The target, a bacterial DUF86 domain-containing protein: MIDCDSVPAKVAIIQRCLDRIRSVTGMDPASLDDIDRHDIVVLNLQRAVQSAIDLCAHTFAAHGYEMPATPRDIFAALEQRGLFSTASARAMQKMCGFRTIAVRDNRNLSPDVLKAILVHHLFDLETLLYQ

The starting minibinder: SEEEDLEEEDFLELMEEIIRQLQRELMRLLRKQRRTGSAKVARQIRRTRRRLASVTANYRARAAAHRRRMQ

Predicted structure:
């Protein structure tokens, strides 16, 4: 049985993180030249990705499957079982890589990479909520 | 660690996709410029080229460092 409180809470966290990103940036990549907005976006994006991992882990566990060793493998396993499209699984694995770099190596994260994620890859997280 | 290496490979693949997206956008803008000669489109081309150069340089540096760690 899926924990009903945990699933809605994770969805709500993802939605709030995306709303916060949209609010502080106006979806204008130039806004990320401001260090405070840059930091707010990085924080909210990594939190959204973590909540997506947790959400998918709960779904995987609810199906009674053996839990994969890594967050990125959860998305591959969901795809293998027909619960995720190949496109969505790969998109989320790439965002797992971004999350790790943002946490461990933030100083070396190019602002232009973050700008491209804002313009092109927020949709990947939104799409996950409909699956 | 092995997990860290896989996560770096995933991020490098994200950067590759971003580079492809910027290249496609640049090609669309170049075609539009030939049709219109617009100053607005010319500014968009310069901005897109700068962003493409920046992401490509960062990608190359990260990929080279990763390759050295895997040796």
């Amino acid at each position: 049985m899926i924990d009903c409180d945990s699933v809605p809470a994770k969805v709500a966290i993802i939605q709030r993180c995306l709303d916060r990103i949209r609010s502080v940036t106006g979806m204008d990549p130039a806004s990320l030249d401001d260090i405070d907005r840059h930091d707010i976006v990085v924080l909210n994006l990594q939190r959204a990705v973590q909540s997506a991992i947790d959400l998918c882990a709960h779904t995987f566990a609810a199906h009674g499957y053996e839990m994969p060793a890594t967050p990125r493998d959860i998305f591959a396993a969901l795809e293998q079982r027909g619960l995720f499209s190949t496109a969505s699984a790969r998109a989320m694995q790439k965002m797992c890589g971004f999350r790790t770099i943002a946490v461990r190596d933030n100083r070396n994260l190019s602002p232009d990479v973050l700008k491209a994620i804002l313009v092109h890859h927020l949709f990947d997280l939104e799409t996950l909520l409909y699956q | 660690s092995e997990e860290e290496d896989l996560e770096e490979e995933d991020f490098l693949e994200l950067m590759e996709e971003i580079i492809r997206q910027l290249q496609r956008e640049l090609m669309r803008l170049l075609r539009k410029q030939r049709r219109t000669g617009s100053a607005k489109v010319a500014r968009q081309i310069r901005r897109t080229r700068r962003r493409l150069a920046s992401v490509t340089a960062n990608y190359r540096a990260r990929a080279a460092a990763h390759r050295r760690r895997m040796q």

All structures here are computed, as is every verdict on whether a change strengthens, weakens or preserves binding; nothing is measured.

Is there any binding penalty from making I18Q in the binder?

Yes, a penalty is predicted, and the starting design remains the current lead. Ile18, in the binder's first helix, rests against the target's Ala116, whereas the glutamine variant has no reliable bound structure. A polar amide is probably a poor partner for alanine's methyl group.

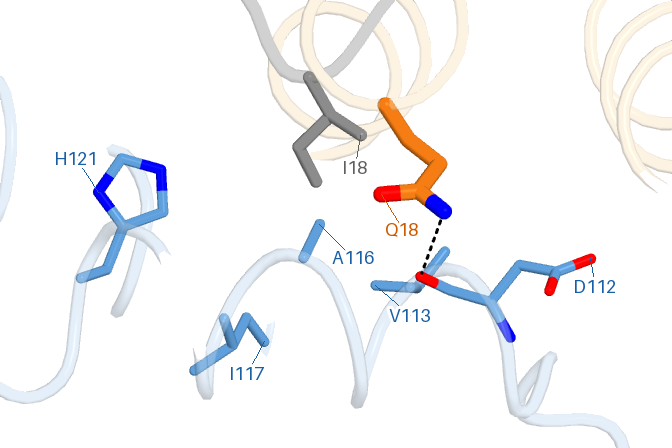
I18Q near the target's Val113, Ala116 and Ile117, with the old side chain gray, the new one orange and target residues blue. The close-ups each come from a single predicted structure, whose polar contacts are dashed; the text follows the consensus of the predictions, so the two can differ.

If we swap in E13W and Q21H, does the binder hold onto the target any differently?

Yes, it is predicted to lose hold, so neither is kept. In the first helix, Glu13 lies against the target's Lys94, while Gln21 meets the target's His120 and hydrogen-bonds to His121. The variant cannot be placed with confidence. Rings may fit less well than flexible polar chains here, but either replacement could be responsible.

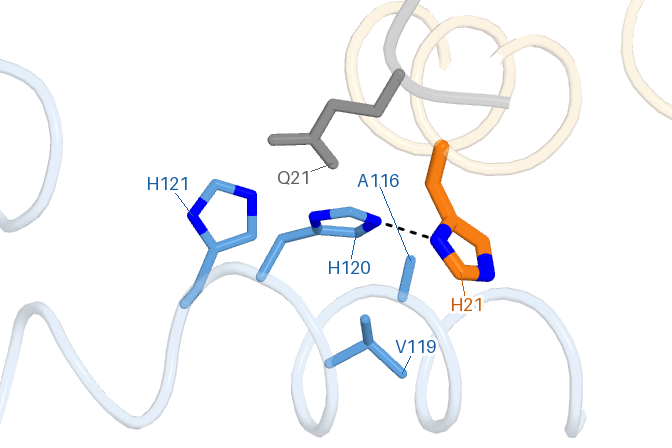
Q21H beside the target's His120 and His121.

In short, what is the expected effect of L14Y on binding?

It is expected to diminish binding, and leucine stays. The binder's Leu14, midway along the first helix, nestles among the target's Lys94, Ile117 and His121. Tyrosine's contacts are uncertain, but its ring and hydroxyl plausibly need more room than this hollow offers.

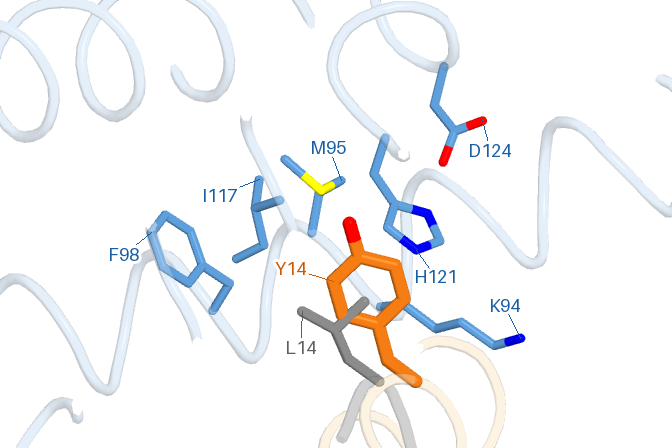
L14Y among the target's Lys94, Phe98, Ile117 and His121.

Is complex formation favoured or disfavoured by E17Q with R47E?

Favoured, in the prediction, and this variant becomes the current lead. Binder position 17, in the first helix, trades a salt bridge with the target's Lys94 for a hydrogen bond and still leans on His121. Position 47, in the second helix, has no steady partner before or after. Elsewhere the binder's Met15 gains contact with the target's Val113, while the binder's Asp10, Glu13 and Asn58 lose some packing. A neutral amide may be easier than a charge to shield from water, though neither replacement is tested alone.

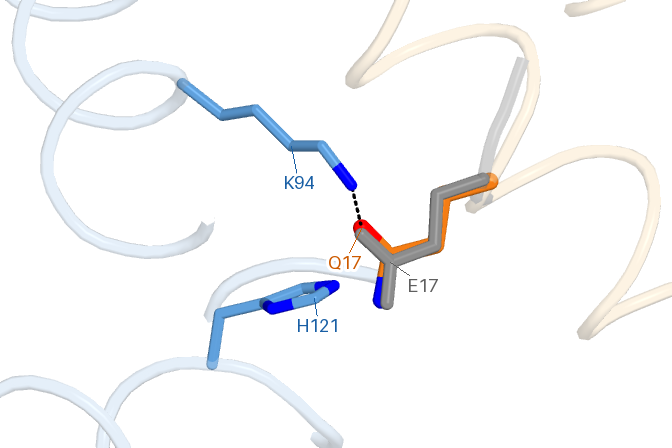
E17Q with the target's Lys94 and His121.

Do L6F, E7D, F11W and R51L together carry a binding penalty?

Yes, a large predicted one, and all are discarded. In the current lead's first helix, Leu6 touches the target's Arg72, Glu7 hydrogen-bonds to the target's Thr100, and Phe11 covers a nonpolar target patch around Phe98 and Ile101. The second helix's Arg51 lies against the target's Pro29 and Asp112. No dependable complex emerges for the variant. Tryptophan may overfill the patch, but the blame cannot be assigned.

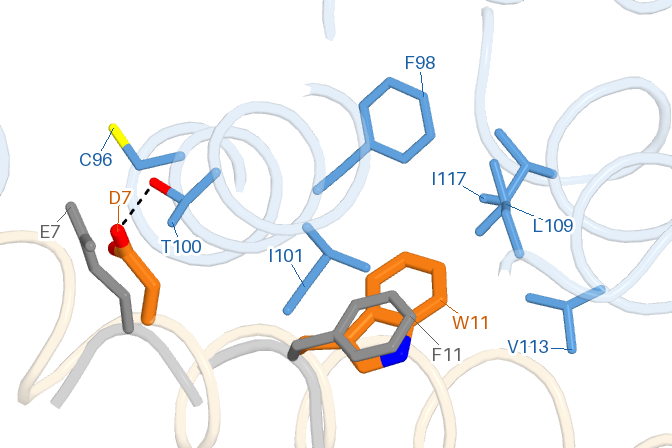
F11W and E7D near the target's Phe98, Thr100 and Ile101.

With E7A swapped in, does the binder's grip change?

Yes, it is predicted to hold on better, and Ala7 joins the current lead. It gives up the hydrogen bond to the target's Thr100 but stays in contact. The binder's Asp10 and Glu13 lose salt bridges to the target's Arg90 and settle against its Arg72 and Lys94, respectively. A small side chain may let the helix seat more comfortably, outweighing the lost bonds.

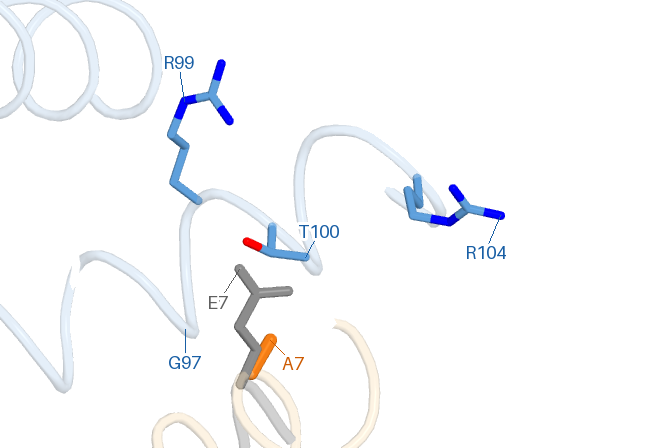
E7A near the target's Gly97, Thr100 and Arg104.

What effect on binding should we expect from E8D, D10R, R51L and R62G?

Binding is expected to fall sharply, so the current lead stands. The binder's Asp10 forms a salt bridge with the target's Arg72 and touches Gln93. The binder's Glu8 and Arg62, one on each helix, only graze the target's Ile101, and binder Arg51 meets the target's Asp112. The variant's placement is unresolved. Arginine at position 10 would turn attraction into repulsion, and glycine can loosen a helix, but neither explanation is isolated.

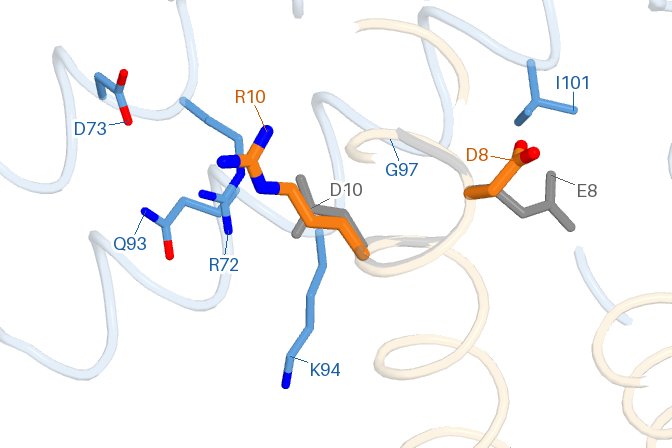
D10R and E8D laid onto the earlier design's pose, near the target's Arg72, Gln93 and Ile101.

Do E8D and L14I favour or disfavour the complex?

They strongly disfavour it in the prediction and are dropped. With no trustworthy structure for the variant, the old contacts are the only guide: binder Glu8 merely brushes the target's Ile101, while binder Leu14 sits among the target's Lys94, Ile117 and His121. Suspicion falls on isoleucine, which branches closer to the backbone, although aspartate, a poor helix former, could contribute.

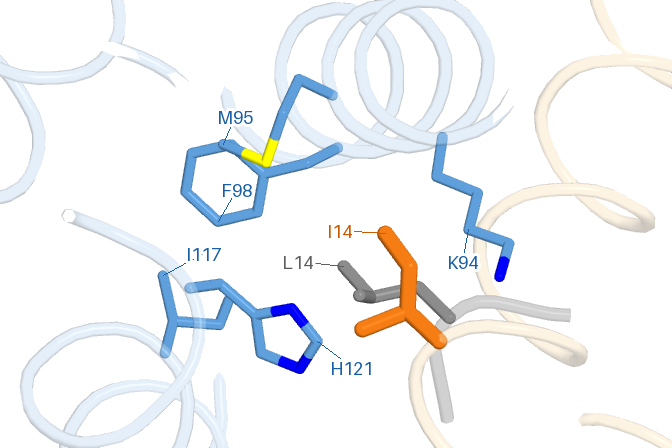
L14I among the target's Lys94, Phe98, Ile117 and His121.

Does F11L cost any binding?

No, it brings a predicted bonus and enters the current lead. The binder's Phe11 contacts the target's Gly97, Phe98, Ile101 and Val113; leucine keeps Phe98 and Ile101 and reaches Leu109. In the second helix, Ser54 and Asn58 gain hydrogen bonds to the target's Ser110 and Asn108 backbone, respectively, and the binder's Glu13 regains its salt bridge with the target's Arg90. The smaller nonpolar side chain seems to let both helices settle differently.

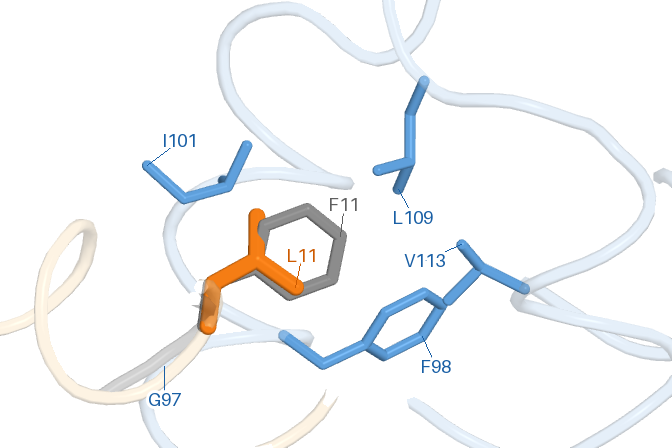
F11L beside the target's Phe98, Ile101 and Leu109.

If we introduce N58S, does the binder hold on any differently?

Yes, its modelled hold weakens, so asparagine stays. The binder's Asn58 hydrogen-bonds to the target backbone at Asn108 and Ser110 and lies along that loop. Serine hardly reaches it, and the binder's Arg62 also loses its bond to the target's Asn108 backbone. Serine is apparently too short to bridge the gap.

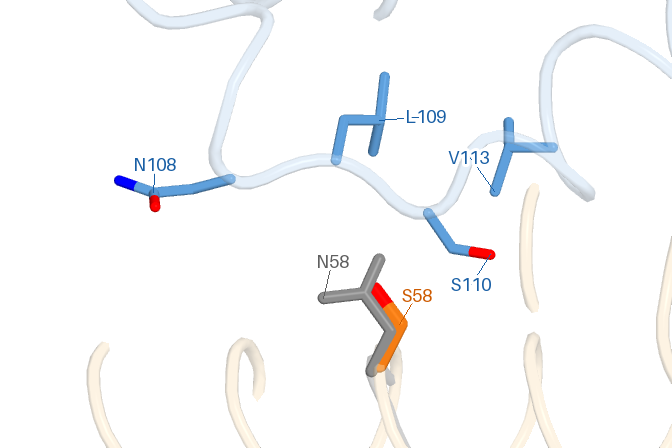
N58S beside the target's Asn108, Leu109 and Ser110.

Briefly, what should M70L do to binding?

It is expected to have essentially no effect and is not adopted. Neither methionine nor leucine makes steady target contact from this spot at the end of the second helix. The binder's Glu13 loses its salt bridge to the target's Arg90, suggesting that this pairing matters little.

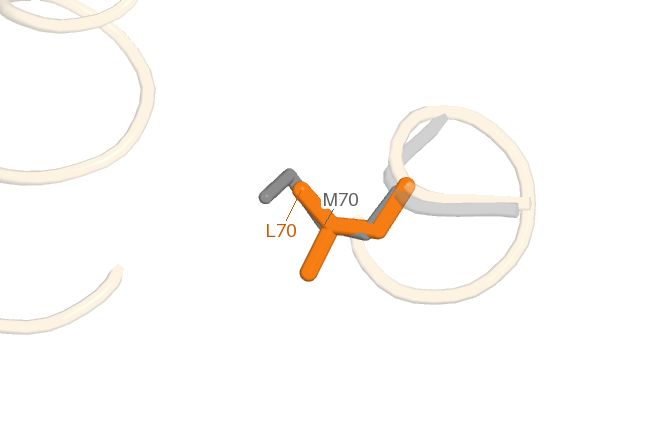
M70L, with no target residue close enough to be drawn.

Is formation of the complex helped or hindered by L6A with R51M?

Neither; predicted binding is about the same, and the current lead is unchanged. Binder Ala6 nearly loses leucine's contact with the target's Arg72, while binder Met51 stays against the target's Asp112 and adds Lys115. Both positions may be tolerant, or their effects may cancel.

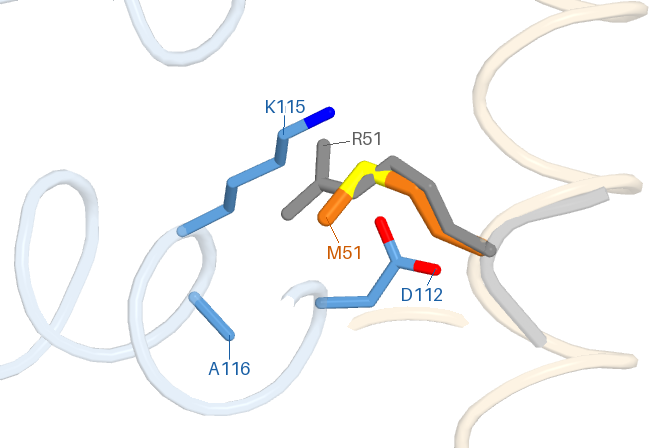
R51M near the target's Asp112, Lys115 and Ala116.

Any binding penalty from Q17H?

Yes, a heavy one is predicted, and glutamine is retained. The binder's Gln17 hydrogen-bonds to the target's Lys94 and rests on His121, but histidine scarcely meets either. The binder's Leu6, Asp10 and Leu14 lose contacts too. The rigid ring probably cannot put an acceptor where glutamine's flexible chain does.

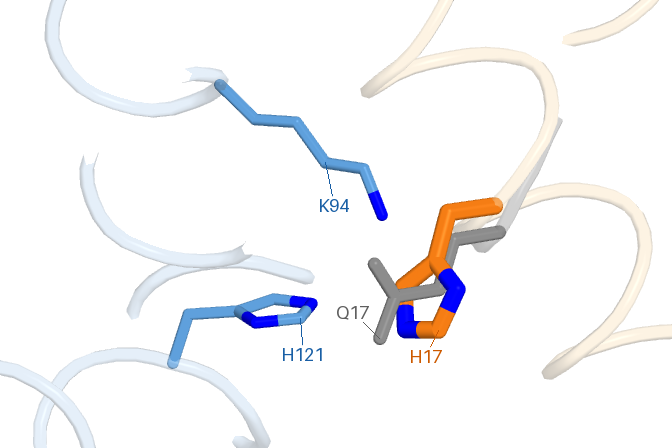
Q17H with the target's Lys94 and His121.

Does a variant carrying E8M, R51M, R62M and M70L grip the target any differently?

Yes, its computed grip is better, and it becomes the current lead. Binder Met8 presses against the target's Ile101, which glutamate only skims. Binder Met62 exchanges arginine's hydrogen bond to the target's Asn108 backbone for contact with Leu109. Position 51 still meets the target's Asp112, and position 70 has no steady partner. Since R51M and M70L appear in earlier neutral trials, the added nonpolar contact at positions 8 and 62 is the likelier cause, though neither is tested singly.

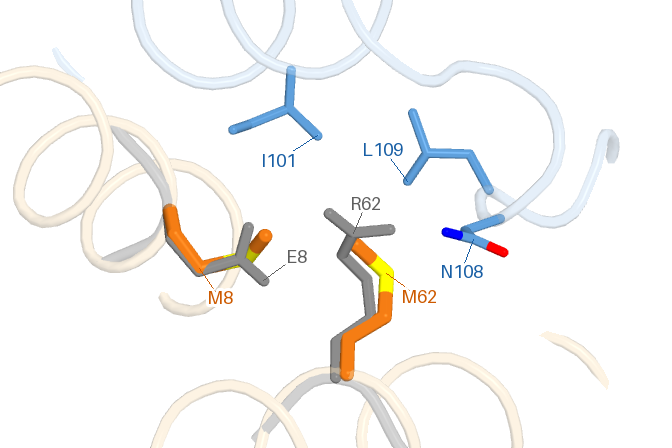
R62M and E8M around the target's Ile101, Asn108 and Leu109.

What is the expected effect of L14W?

It is expected to diminish binding greatly and is rejected. Tryptophan keeps leucine's target partners, Lys94, Ile117 and His121, adds Met95 and Phe98, and hydrogen-bonds to His121, while the binder's Gln17 loses touch with that histidine. These contacts do not explain so large a loss. Taken with the tyrosine and isoleucine variants, the result suggests a site suited to leucine's particular shape.

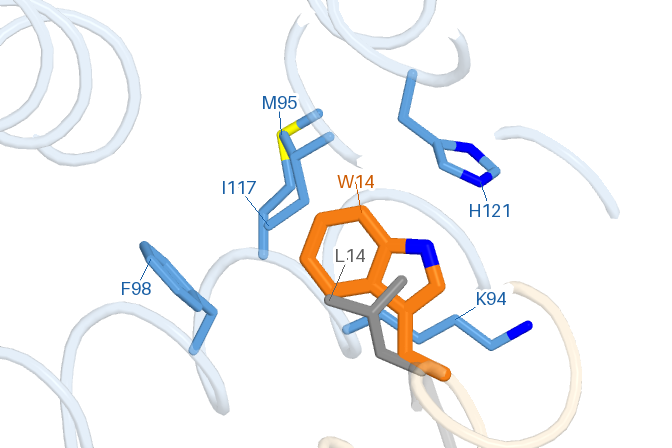
L14W among the target's Lys94, Met95, Phe98, Ile117 and His121.

Is complex formation favoured or disfavoured by A7V with D10E?

Strongly disfavoured, as modelled, so neither is carried forward. Binder Val7 keeps alanine's contacts with the target's Thr100 and Ile101 and adds Gly97. Binder Glu10 preserves aspartate's salt bridge to the target's Arg72 and its contact with Gln93. The contacts leave the loss unexplained; extra bulk at either position, or valine's weaker preference for helices, might be involved.

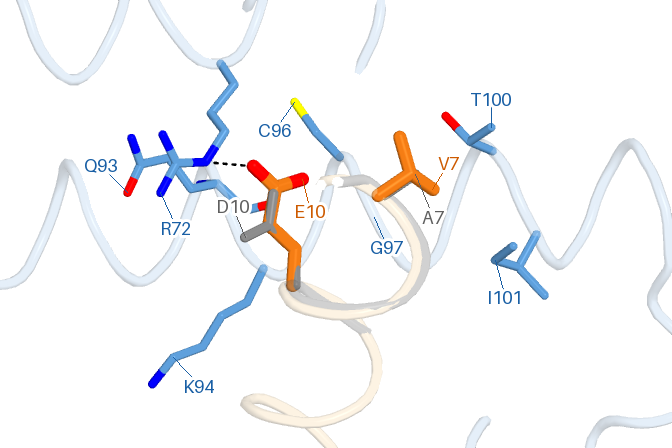
D10E and A7V near the target's Arg72, Gln93, Gly97 and Thr100.

Does Q17N come with a binding penalty?

Yes, a predicted penalty, and the current lead stays. Asparagine has the same amide on a shorter chain, and it loses both the hydrogen bond to the target's Lys94 and the contact with His121. A new salt bridge from the binder's Glu13 to that lysine does not compensate. Reach appears to matter along with chemistry.

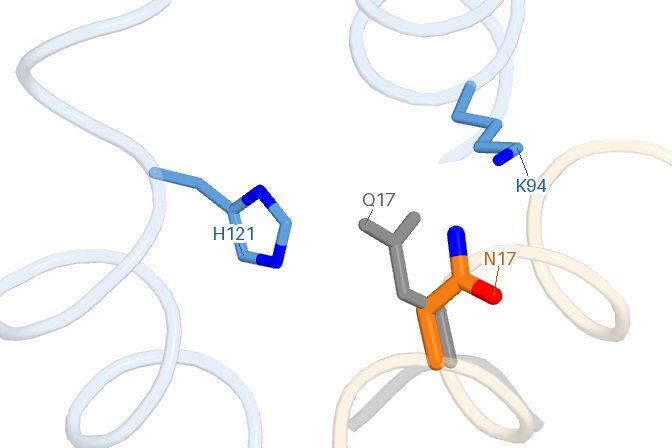
Q17N with the target's Lys94 and His121.

The best design overall carries E7A, E8M, F11L, E17Q, R47E, R51M, R62M and M70L. Its interface is confidently modelled, and it is predicted to bind far better than the starting design.

Its sequence: SEEEDLAMEDLLELMEQIIRQLQRELMRLLRKQRRTGSAKVARQIRETRRMLASVTANYRAMAAAHRRRLQ

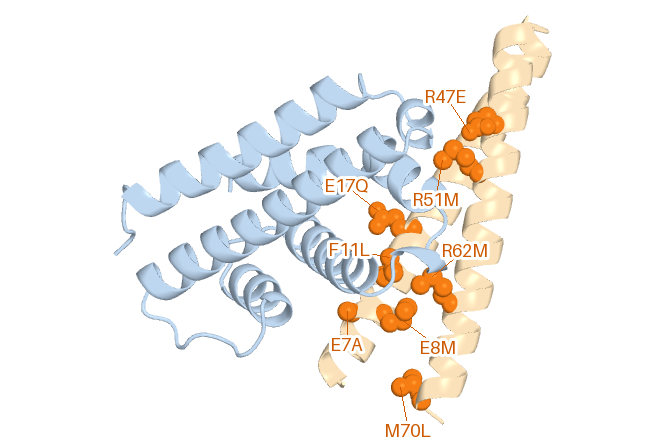
The whole final complex, with the target pale blue, the binder pale orange and side chains that differ from the start as orange spheres.

Against this target, the predictions favour a nonpolar core of moderate size on the binder's first helix: Leu11 against the target's Phe98 and Ile101, Leu14 among the target's Lys94, Ile117 and His121, and Ile18 on the target's Ala116. A small alanine suits position 7. Methionines at positions 8 and 62, favoured as part of a group, extend the cover over the target's Ile101 and Leu109.

Around that core, they favour polar side chains with enough reach: binder Gln17 for the target's Lys94, and binder Asn58 for the target backbone at Asn108 and Ser110. Binder Asp10, opposite the target's Arg72, looks worth keeping, though it is only ever changed alongside other positions. Positions 51 and 70 seem more permissive.

The predictions argue against large rings at positions 11 and 14, glutamine at 18, histidine or asparagine at 17, and serine at 58. Less certainly, they also discourage branching near the backbone at 7 and 14 and a positive charge at 10. On this surface, a side chain that touches more of the target is not necessarily predicted to bind it better.